# Side-chain recognition between a minibinder and a DUF4142 protein

The target was a DUF4142 domain-containing protein from Flavobacteriales.

Target sequence: MKNIFTIIVMFAAITFNAQTDKEYFELIKKTAKVEAKQYVYTGLNLNNAELIAFDPVFDQYLKEEGRIMLSKIALFDAYANNASNYSDEQINNLNKNVFKYDLQRSKLNKKYYPKFVKAIGVDKATTFFFLKKYLDNQVEMAKLEFLAH

Starting minibinder: SWESLSKKERTRIRKKYLKKFLESLEGAKESVEEEFGEDVGNLFDRIMRILDSDDDNKSELVLYFIYVFALILYIQLN

In silico complex, binder last:
């Protein structure tokens, strides 16, 4: 919660200094990328060698995870906004896809654990998944609030 | 300064900047629909309607979710 607030405040403060629409967009993009990683980097206390090895692995992990998260969120949002028109068959298909996406996320974590171990060792790779779980719970709370309106 | 603003004023500013950020990705909406399907496009449209509305009483959790959504899209498109 506190770090989320800081990110939003920094986001707004940085955009005040932009002089053109292009500079504004580039500052937003740069700030967003940095802040998405900041919580994890602070929690892991990586040395320079570990950071160089970890960063590209983490970038790819976020990209693959983001694909799964987008699909799942959009599926629930579509149902929430049209639930009265869903047949039993459509609801069954919704659940089948939700289970599929949950399995894909678990398989992704299994795939990336040894890659993180290679980059930053067992202790820090394990710490990453604890930190990620904390972030995931915060995002899940926010997702549920968004879906409930 | 930011600290002197009411919660409603801060929410309005957050919505403005989130809207501008997502608009910078708007040309990518069609690419997102092609890759992720119509449901993600509809989600994008619903979020833009929330940001464009006069209702500045959205909870901080809703705005945080929208920020996370914007970051995920940015990562997908870059």
């Amino acid at each position: 919660m506190k770090n989320i607030f800081t990110i939003i405040v920094m986001f707004a403060a940085i955009t005040f200094n932009a002089q053109t629409d292009k500079e504004y967009f580039e500052l937003i993009k740069k700030t967003a990328k940095v802040e998405a990683k900041q919580y994890v980097y602070t929690g892991l206390n990586l040395n320079n060698a570990e950071l160089i090895a970890f960063d590209p692995v983490f970038d790819q992990y976020l990209k693959e995870e983001g694909r799964i998260m987008l699909s799942k969120i959009a599926l629930f949002d579509a149902y929430a906004n049209n639930a009265s028109n869903y047949s039993d068959e459509q609801i069954n298909n919704l659940n089948k896809n939700v289970f599929k996406y949950d399995l894909q996320r678990s398989k992704l974590n299994k795939k990336y654990y040894p890659k993180f171990v290679k980059a930053i060792g067992v202790d820090k790779a394990t710490t990453f998944f604890f930190l990620k779980k904390y972030l995931d719970n915060q995002v899940e709370m926010a997702k549920l609030e968004f879906l409930a309106h | 300064s930011w600290e002197s603003l009411s919660k409603k004023e801060r929410t309005r500013i957050r919505k403005k900047y989130l809207k501008k950020f997502l608009e910078s990705l708007e040309g990518a909406k069609e690419s997102v629909e092609e890759e992720f399907g119509e449901d993600v496009g509809n989600l994008f449209d619903r979020i833009m309607r929330i940001l464009d509305s006069d209702d500045d009483n959205k909870s901080e959790l809703v705005l945080y979710f929208i920020y996370v959504f914007a970051l995920i899209l940015y990562i997908q498109l870059n």

Every structure and every effect on binding described here was computed rather than measured.

## Step 1. Tyr74Leu

Binder Tyr74, on helix 4, rested against target Lys29. The Tyr74Leu variant was predicted to bind better and became the current lead. Leucine kept that contact and also reached target Lys33, suggesting that an aliphatic group suited the hydrocarbon stems of these lysines.

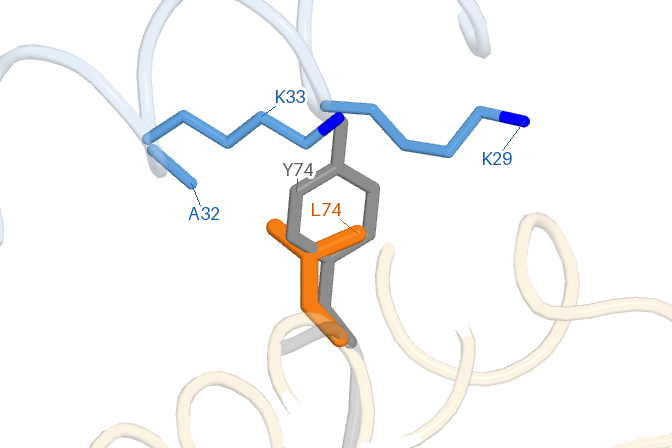
Tyr74Leu beside target Lys29, Ala32 and Lys33, with the old side chain gray, the new one orange and target residues blue. Throughout, dashed lines are the polar contacts of just the one model drawn; the discussion ignores those that don't recur across predictions.

## Step 2. Phe21Asn, Leu63Phe, Tyr67Val, Ile72Trp

Binder Phe21, on helix 1, touched target Ile28 and Ala32. On helix 4, Leu63 had no regular partner, Tyr67 met target Ile8, and Ile72 met target Gly66, Met69 and Leu70. With these replacements, predicted binding worsened greatly. No reliable complex emerged; lost aromatic packing and crowding by tryptophan were both plausible causes.

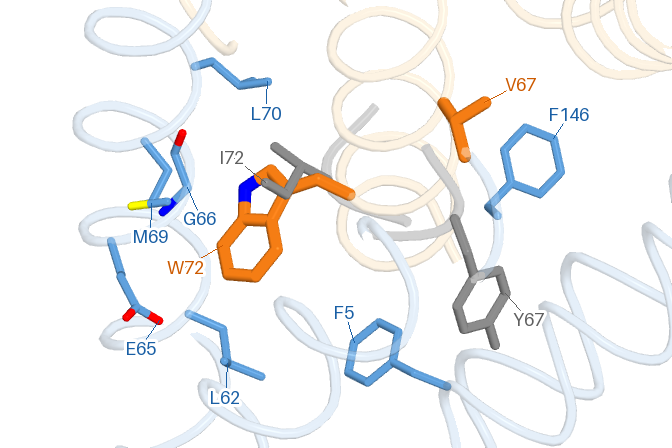
Ile72Trp and Tyr67Val with target Phe5, Gly66, Met69 and Leu70.

## Step 3. Leu71Lys

Leu71, on binder helix 4, covered target Ala32 and Ala36. Next to the current lead, the Leu71Lys variant was predicted to bind about equally well, and it was not kept. Lysine formed a salt bridge with target Glu35 but left Ala36, so charge pairing may only have offset lost packing.

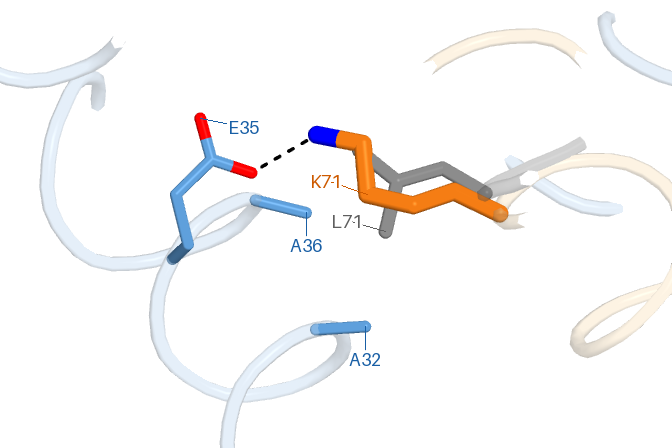
Leu71Lys with target Ala32, Glu35 and Ala36.

## Step 4. Ala28His, Gly41Val

Binder Ala28 and Gly41, on helices 2 and 3, made no lasting target contact. This variant was much like the current lead in modelled binding and was set aside. Neither new side chain engaged the target, which probably explained the tolerance.

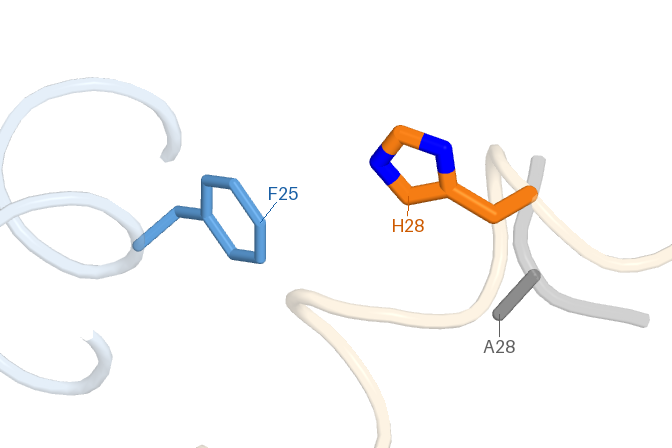
Ala28His with target Phe25.

## Step 5. Leu25Glu, Glu35Val, Asp39Phe, Val40Trp

Binder loop residue Leu25 touched target Lys29, and binder Glu35, on helix 2, paired with target Arg67. On helix 3, Asp39 and Val40 met target Ala74, with Asp39 also reaching target Ala78. The variant was predicted to bind far worse and could not be placed reliably. Losing the salt bridge, or forcing large rings against closely approaching alanines, may have been responsible.

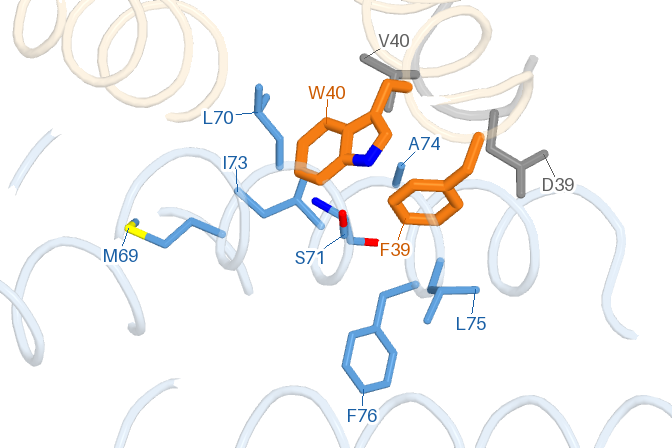
Asp39Phe and Val40Trp, laid onto the earlier pose, with target Leu70, Ile73 and Ala74.

## Step 6. Glu35Asp, Tyr67Val

Binder Glu35 formed a salt bridge with target Arg67, and binder Tyr67 touched target Ile8. When both were shortened, computed binding fell sharply, leaving no dependable structure. Aspartate keeps the charge with less reach and valine lacks the ring, but their effects could not be separated.

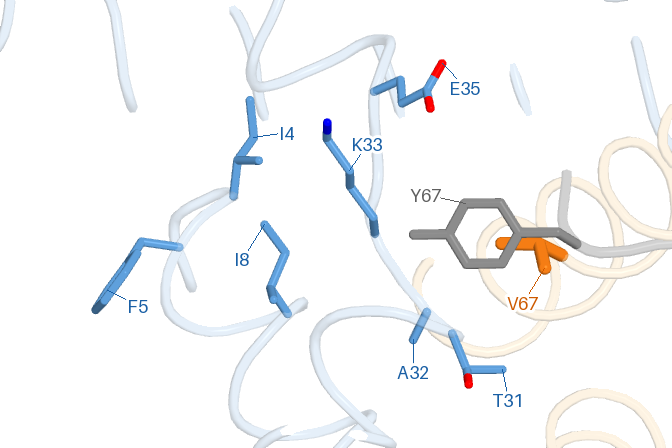
Tyr67Val with target Phe5, Ile8 and Glu35.

## Step 7. Arg14Leu, Leu74Ser

Arg14, on binder helix 1, lay against target Phe5 and Val9, and binder Leu74 against target Lys29 and Lys33. Compared with the current lead, the variant was expected to bind similarly and was not adopted. Leu14 found target Ile8, while Ser74 disengaged. New packing by helix 1 may have compensated for that loss.

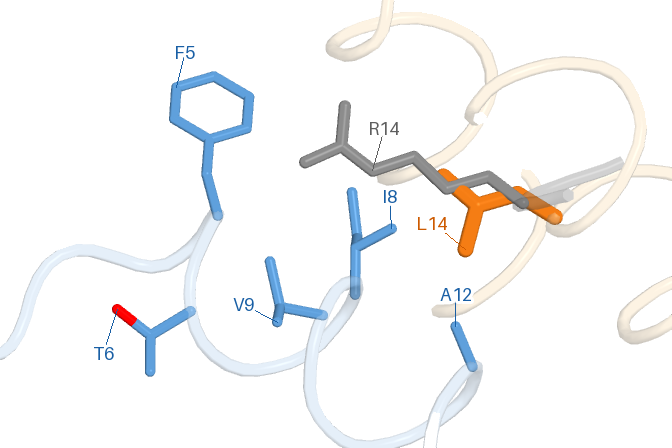
Arg14Leu with target Phe5, Ile8 and Val9.

## Step 8. Glu35Tyr, Tyr64Phe

Binder Glu35 paired with target Arg67, while Tyr64, on helix 4, contacted target Phe5, Val139 and Ala142. This variant was a weaker predicted binder than the current lead. The binder shifted: Tyr35 touched target Lys63 and made a backbone hydrogen bond with Arg67, and Phe64 moved to target Lys143, Phe146 and Leu147. These contacts apparently did not repay those lost.

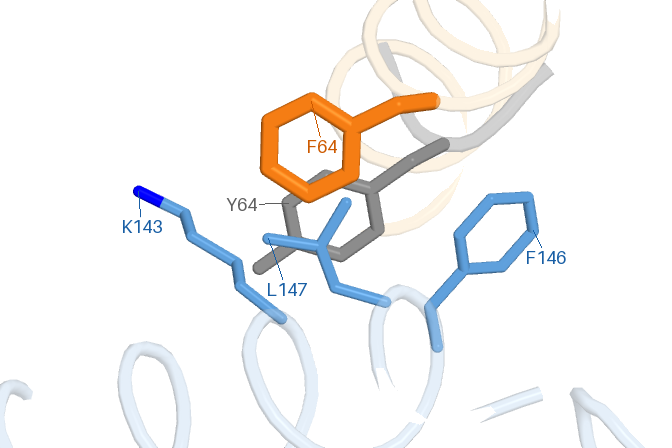
Tyr64Phe with target Lys143, Phe146 and Leu147, the old binder laid onto the new pose.

## Step 9. Tyr17Phe, Tyr67Phe

Tyr17, on binder helix 1, touched target Ala12 and Ile28, and binder Tyr67 touched target Ile8. The variant was predicted to bind far worse, with no trustworthy placement. Only hydroxyl groups had been removed. Tyr67 had hydrogen-bonded to target Glu35 in the starting design, so its hydroxyl may have mattered, although it was not tested alone.

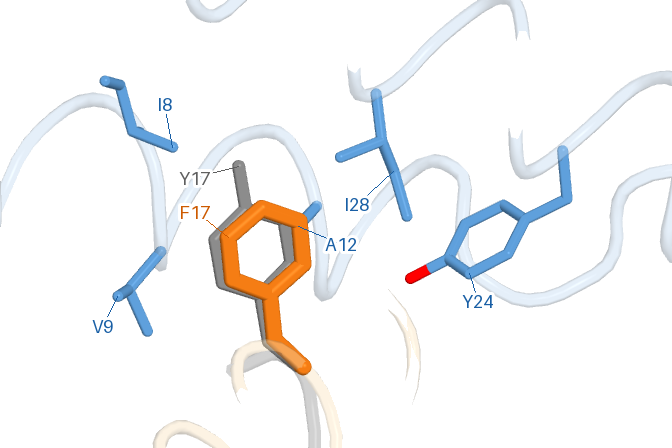
Tyr17Phe, laid onto the earlier pose, with target Ala12, Tyr24 and Ile28.

## Step 10. Val40Met, Ser59Tyr, Phe65Met, Asn78Glu

Binder Val40 met target Ala74, and Phe65, on helix 4, sat among target Ile73, Ala142, Lys143 and Phe146. In the binder's loops, Ser59 grazed target Glu145, and Asn78 grazed target Lys33 and Lys63. After these replacements, modelled binding deteriorated severely and the arrangement became uncertain. Removing the well-surrounded Phe65 ring was one possible cause.

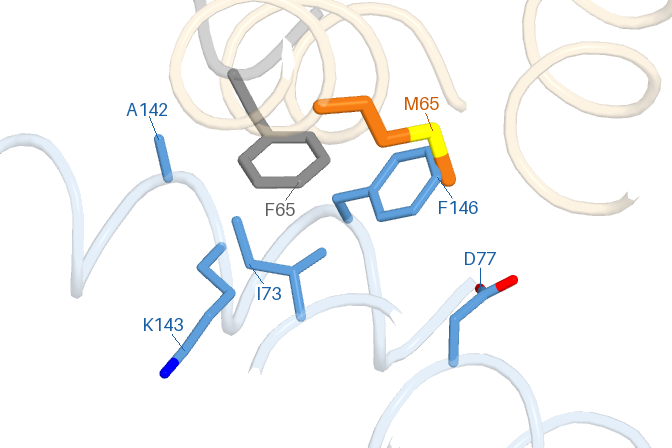
Phe65Met, laid onto the earlier pose, with target Ile73, Ala142, Lys143 and Phe146.

## Step 11. Trp2Phe, Tyr17Arg, Lys20Arg, Lys29Gln

Binder loop residue Trp2 touched target Val9 and Met10. On helix 1, Tyr17 met target Ala12 and Ile28, and Lys20 met target Tyr24 and Phe25; binder Lys29, on helix 2, had no partner. Next to the current lead, the variant was predicted to bind worse. It docked differently, with Phe2 on target Phe16, Arg20 on target Phe25, and Arg17 hydrogen-bonded to the target backbone at Ile14 and Asn17. Arginine may have been ill suited to the nonpolar patch that Tyr17 had covered.

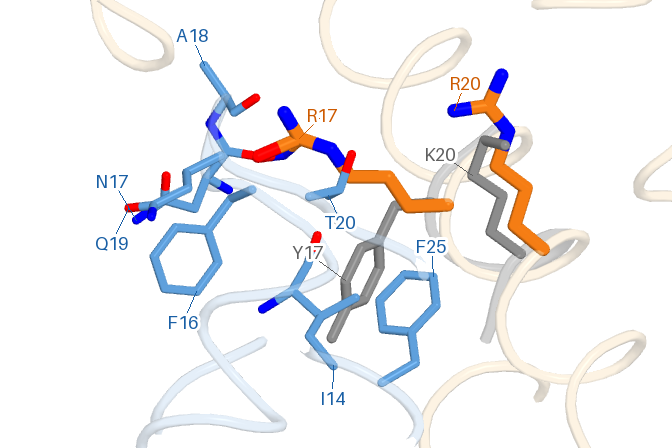
Tyr17Arg and Lys20Arg with target Ile14, Asn17 and Phe25, the old binder laid onto the new pose.

## Step 12. Ser59Tyr, Leu63Phe

Binder Ser59 only brushed target Glu145, and binder Leu63 had no consistent contact. This variant was a far weaker predicted binder than the current lead and yielded no credible complex. The contacts did not explain why, though each replacement had appeared in an earlier large loss.

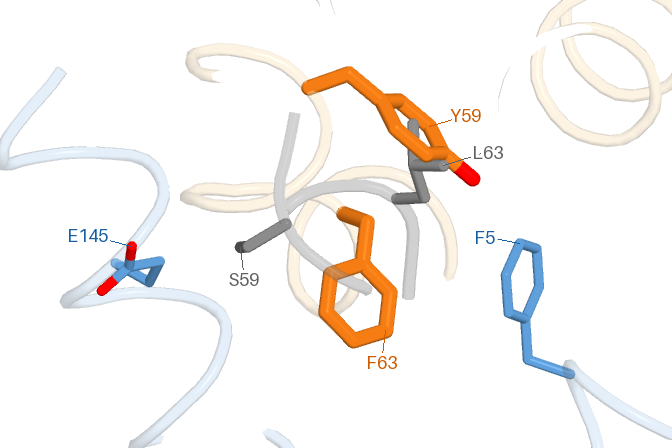
Leu63Phe and Ser59Tyr, laid onto the earlier pose, with target Phe5 and Glu145.

## Step 13. Lys58Ile, Leu61Ser, Leu71Lys, Ile72Gln

Binder loop residue Lys58 skimmed target His149. Along helix 4, Leu61 touched target Ala142 and Glu145, Leu71 touched target Ala32 and Ala36, and Ile72 touched target Gly66, Met69 and Leu70. The variant was predicted to bind better and became the current lead.

In a shifted pose, Ile58 settled against target His149, Ser61 hydrogen-bonded to target Glu145, Lys71 paired with target Glu35, and Gln72 kept its predecessor's neighbours. Binder Arg46 also gained a hydrogen bond to the backbone of target Phe146. Polar partners for the glutamates and added packing plausibly helped. Because Leu71Lys alone had been neutral, the gain probably required at least one of its companions.

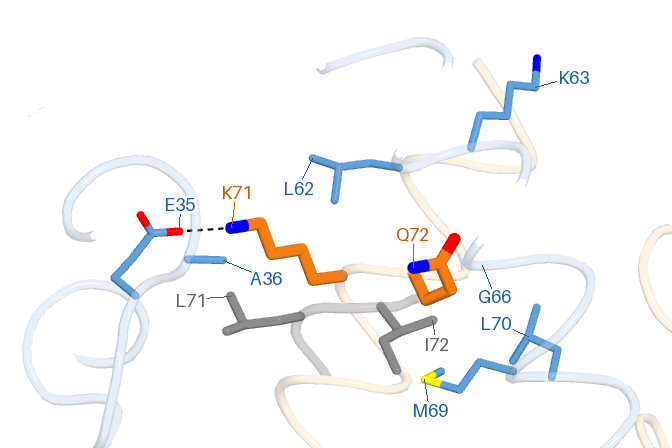
Ile72Gln and Leu71Lys with target Glu35, Ala36, Gly66, Met69 and Leu70.

## Step 14. Phe21Arg, Phe36Tyr, Ile66Val, Gln76Arg

Binder Phe21 now touched target Phe25, and Phe36, on helix 2, touched target Arg67 and Leu70. On helix 4, Ile66 met target Phe146, while Gln76 lay against target Arg67 and hydrogen-bonded to the backbone of target Lys63. With these replacements, predicted binding worsened greatly. The binder shifted, Arg21 and Val66 disengaged, and Tyr36 kept the same partners. Arg76 approached target Arg67, suggesting that charge repulsion compounded the lost packing.

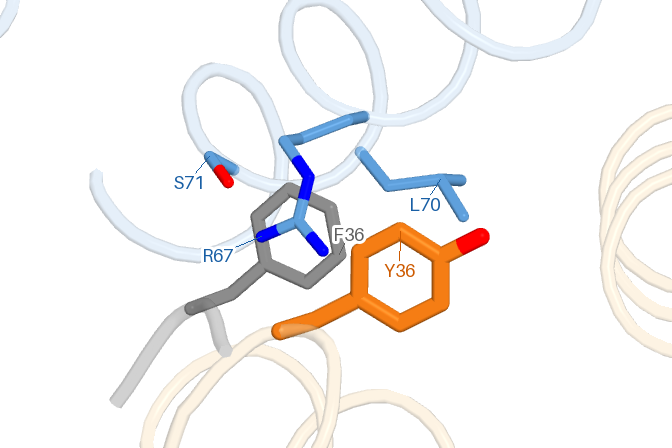
Phe36Tyr with target Arg67, Leu70 and Ser71.

## Step 15. Phe65Ser, Gln76Glu

Binder Phe65 nestled among target Ile73, Ala142, Lys143 and Phe146, and binder Gln76 engaged target Lys63 and Arg67. Relative to the current lead, the variant was expected to bind far worse. Ser65 hydrogen-bonded to the target backbone at Ala142 and Lys143 but lost Ile73. Glu76 exchanged the backbone hydrogen bond for a salt bridge with target Arg67. The new polar links seemingly could not make up for the lost ring and hydrogen bond.

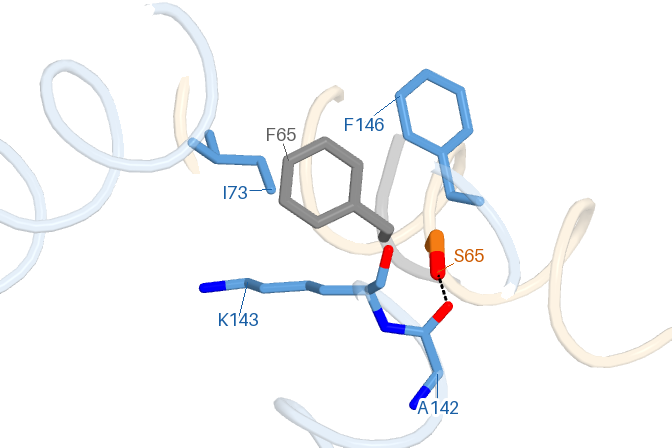
Phe65Ser with target Ile73, Ala142, Lys143 and Phe146.

## Step 16. Ala28His

Binder Ala28 still lacked a target partner. The Ala28His variant was essentially no different from the current lead in computed binding and was not retained. Histidine likewise made no lasting contact, consistent with step 4.

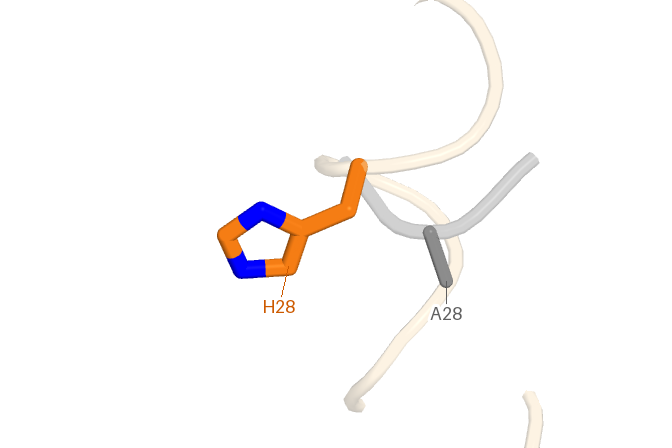
Ala28His, the old binder laid onto the new pose, with no target residue near enough to draw.

## Step 17. Arg14Gln, Asn78Phe

Binder Arg14 no longer held a target contact, and terminal Asn78 only brushed target Lys63. The variant was predicted to bind better and became the current lead. Gln14 grazed target Val9, and Phe78 made a backbone hydrogen bond with target Lys33. Binder Lys20 gained packing against target Tyr24 and Phe25. A backbone bond needs no aromatic ring, so the benefit may have been indirect, and neither replacement could be credited alone.

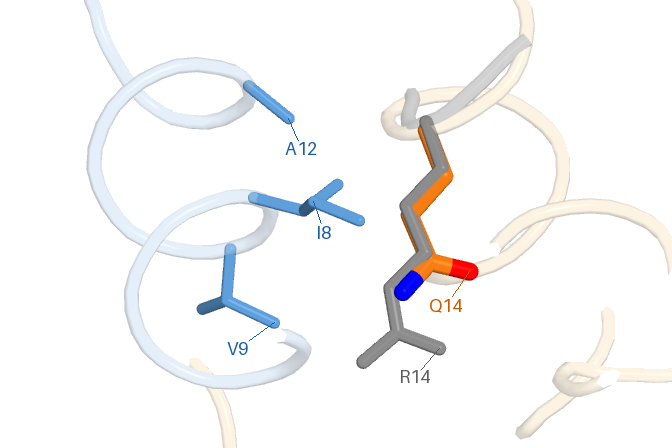
Arg14Gln with target Ile8, Val9 and Ala12, the old binder laid onto the new pose.

## Step 18. Tyr64Phe

Binder Tyr64 spanned target Phe5, Val139 and Ala142. With Tyr64Phe alone, modelled binding worsened. Phenylalanine kept the latter two partners but lost Phe5, and binder Ser24 and Leu25 parted from target Lys29. The hydroxyl probably supplied useful reach, and its absence may also have contributed in step 8.

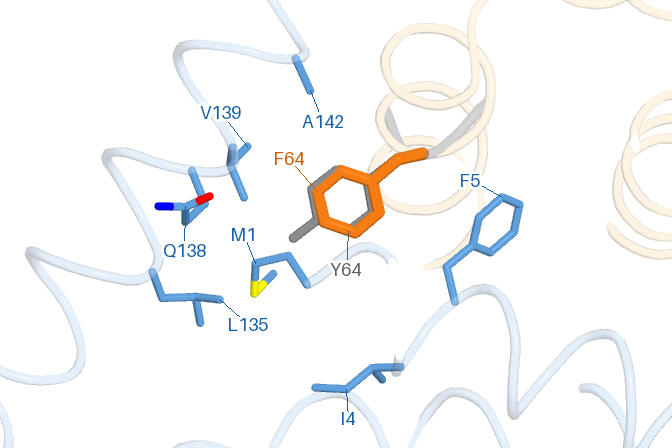
Tyr64Phe with target Phe5, Val139 and Ala142.

## Step 19. Val62Met

Val62, on binder helix 4, contacted target Glu145, Phe146 and His149. Next to the current lead, the Val62Met variant was predicted to bind far worse. Methionine touched the same residues, but binder Arg46 lost its hydrogen bond to the backbone of target Phe146. The longer side chain may have overfilled a snug site.

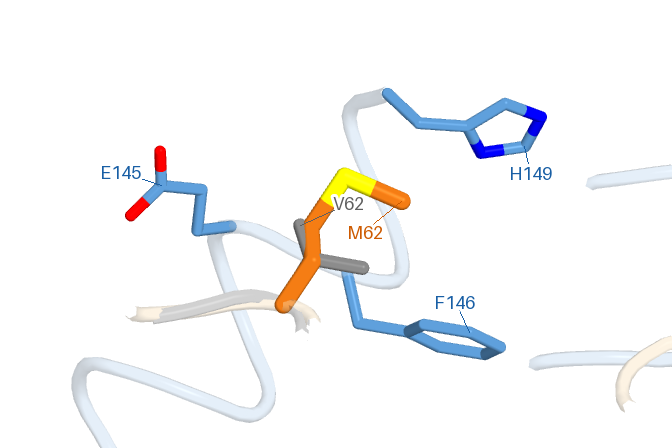
Val62Met with target Glu145, Phe146 and His149.

## The resulting design

The best design came from step 17 and was predicted to bind far better than the starting minibinder, with a confidently modelled interface. It carried Arg14Gln, Lys58Ile, Leu61Ser, Leu71Lys, Ile72Gln, Tyr74Leu and Asn78Phe.

Final sequence: SWESLSKKERTRIQKKYLKKFLESLEGAKESVEEEFGEDVGNLFDRIMRILDSDDDNISESVLYFIYVFAKQLLIQLF

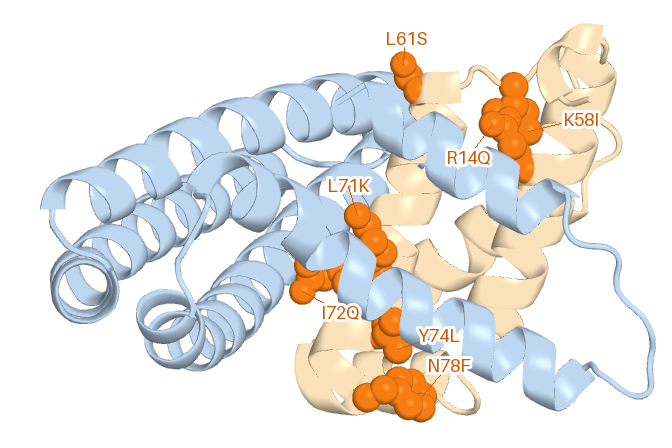
The final complex, with the target pale blue, the binder pale orange and side chains that differ from the start as orange spheres.

## What the target wants from a binder

The predictions favored an interface carried by binder helix 4, with close nonpolar packing around target Phe146. Compact Val62 and aromatic Phe65 sat there, supported by binder Leu43, Ile47, Ile50 and Ile66. Single replacements gave the clearest preferences: valine over methionine at binder position 62, tyrosine over phenylalanine at 64, and leucine over tyrosine at 74.

Around that packing, the favored design matched the target's polar groups. Binder Glu35 paired with target Arg67, binder Arg46 with target Asp77, and binder Tyr67 and Lys71 with target Glu35, while neutral Gln76 bonded to the target backbone. Binder Ile58, Ser61, Lys71 and Gln72 were favored as a set, as were Gln14 and Phe78.

On the less certain evidence of combined replacements, the predictions disfavored replacing binder Tyr17, Phe21, Glu35, Phe65 or Tyr67, adding large rings at binder positions 39, 40, 59, 63 or 72, and placing a positive charge beside target Arg67.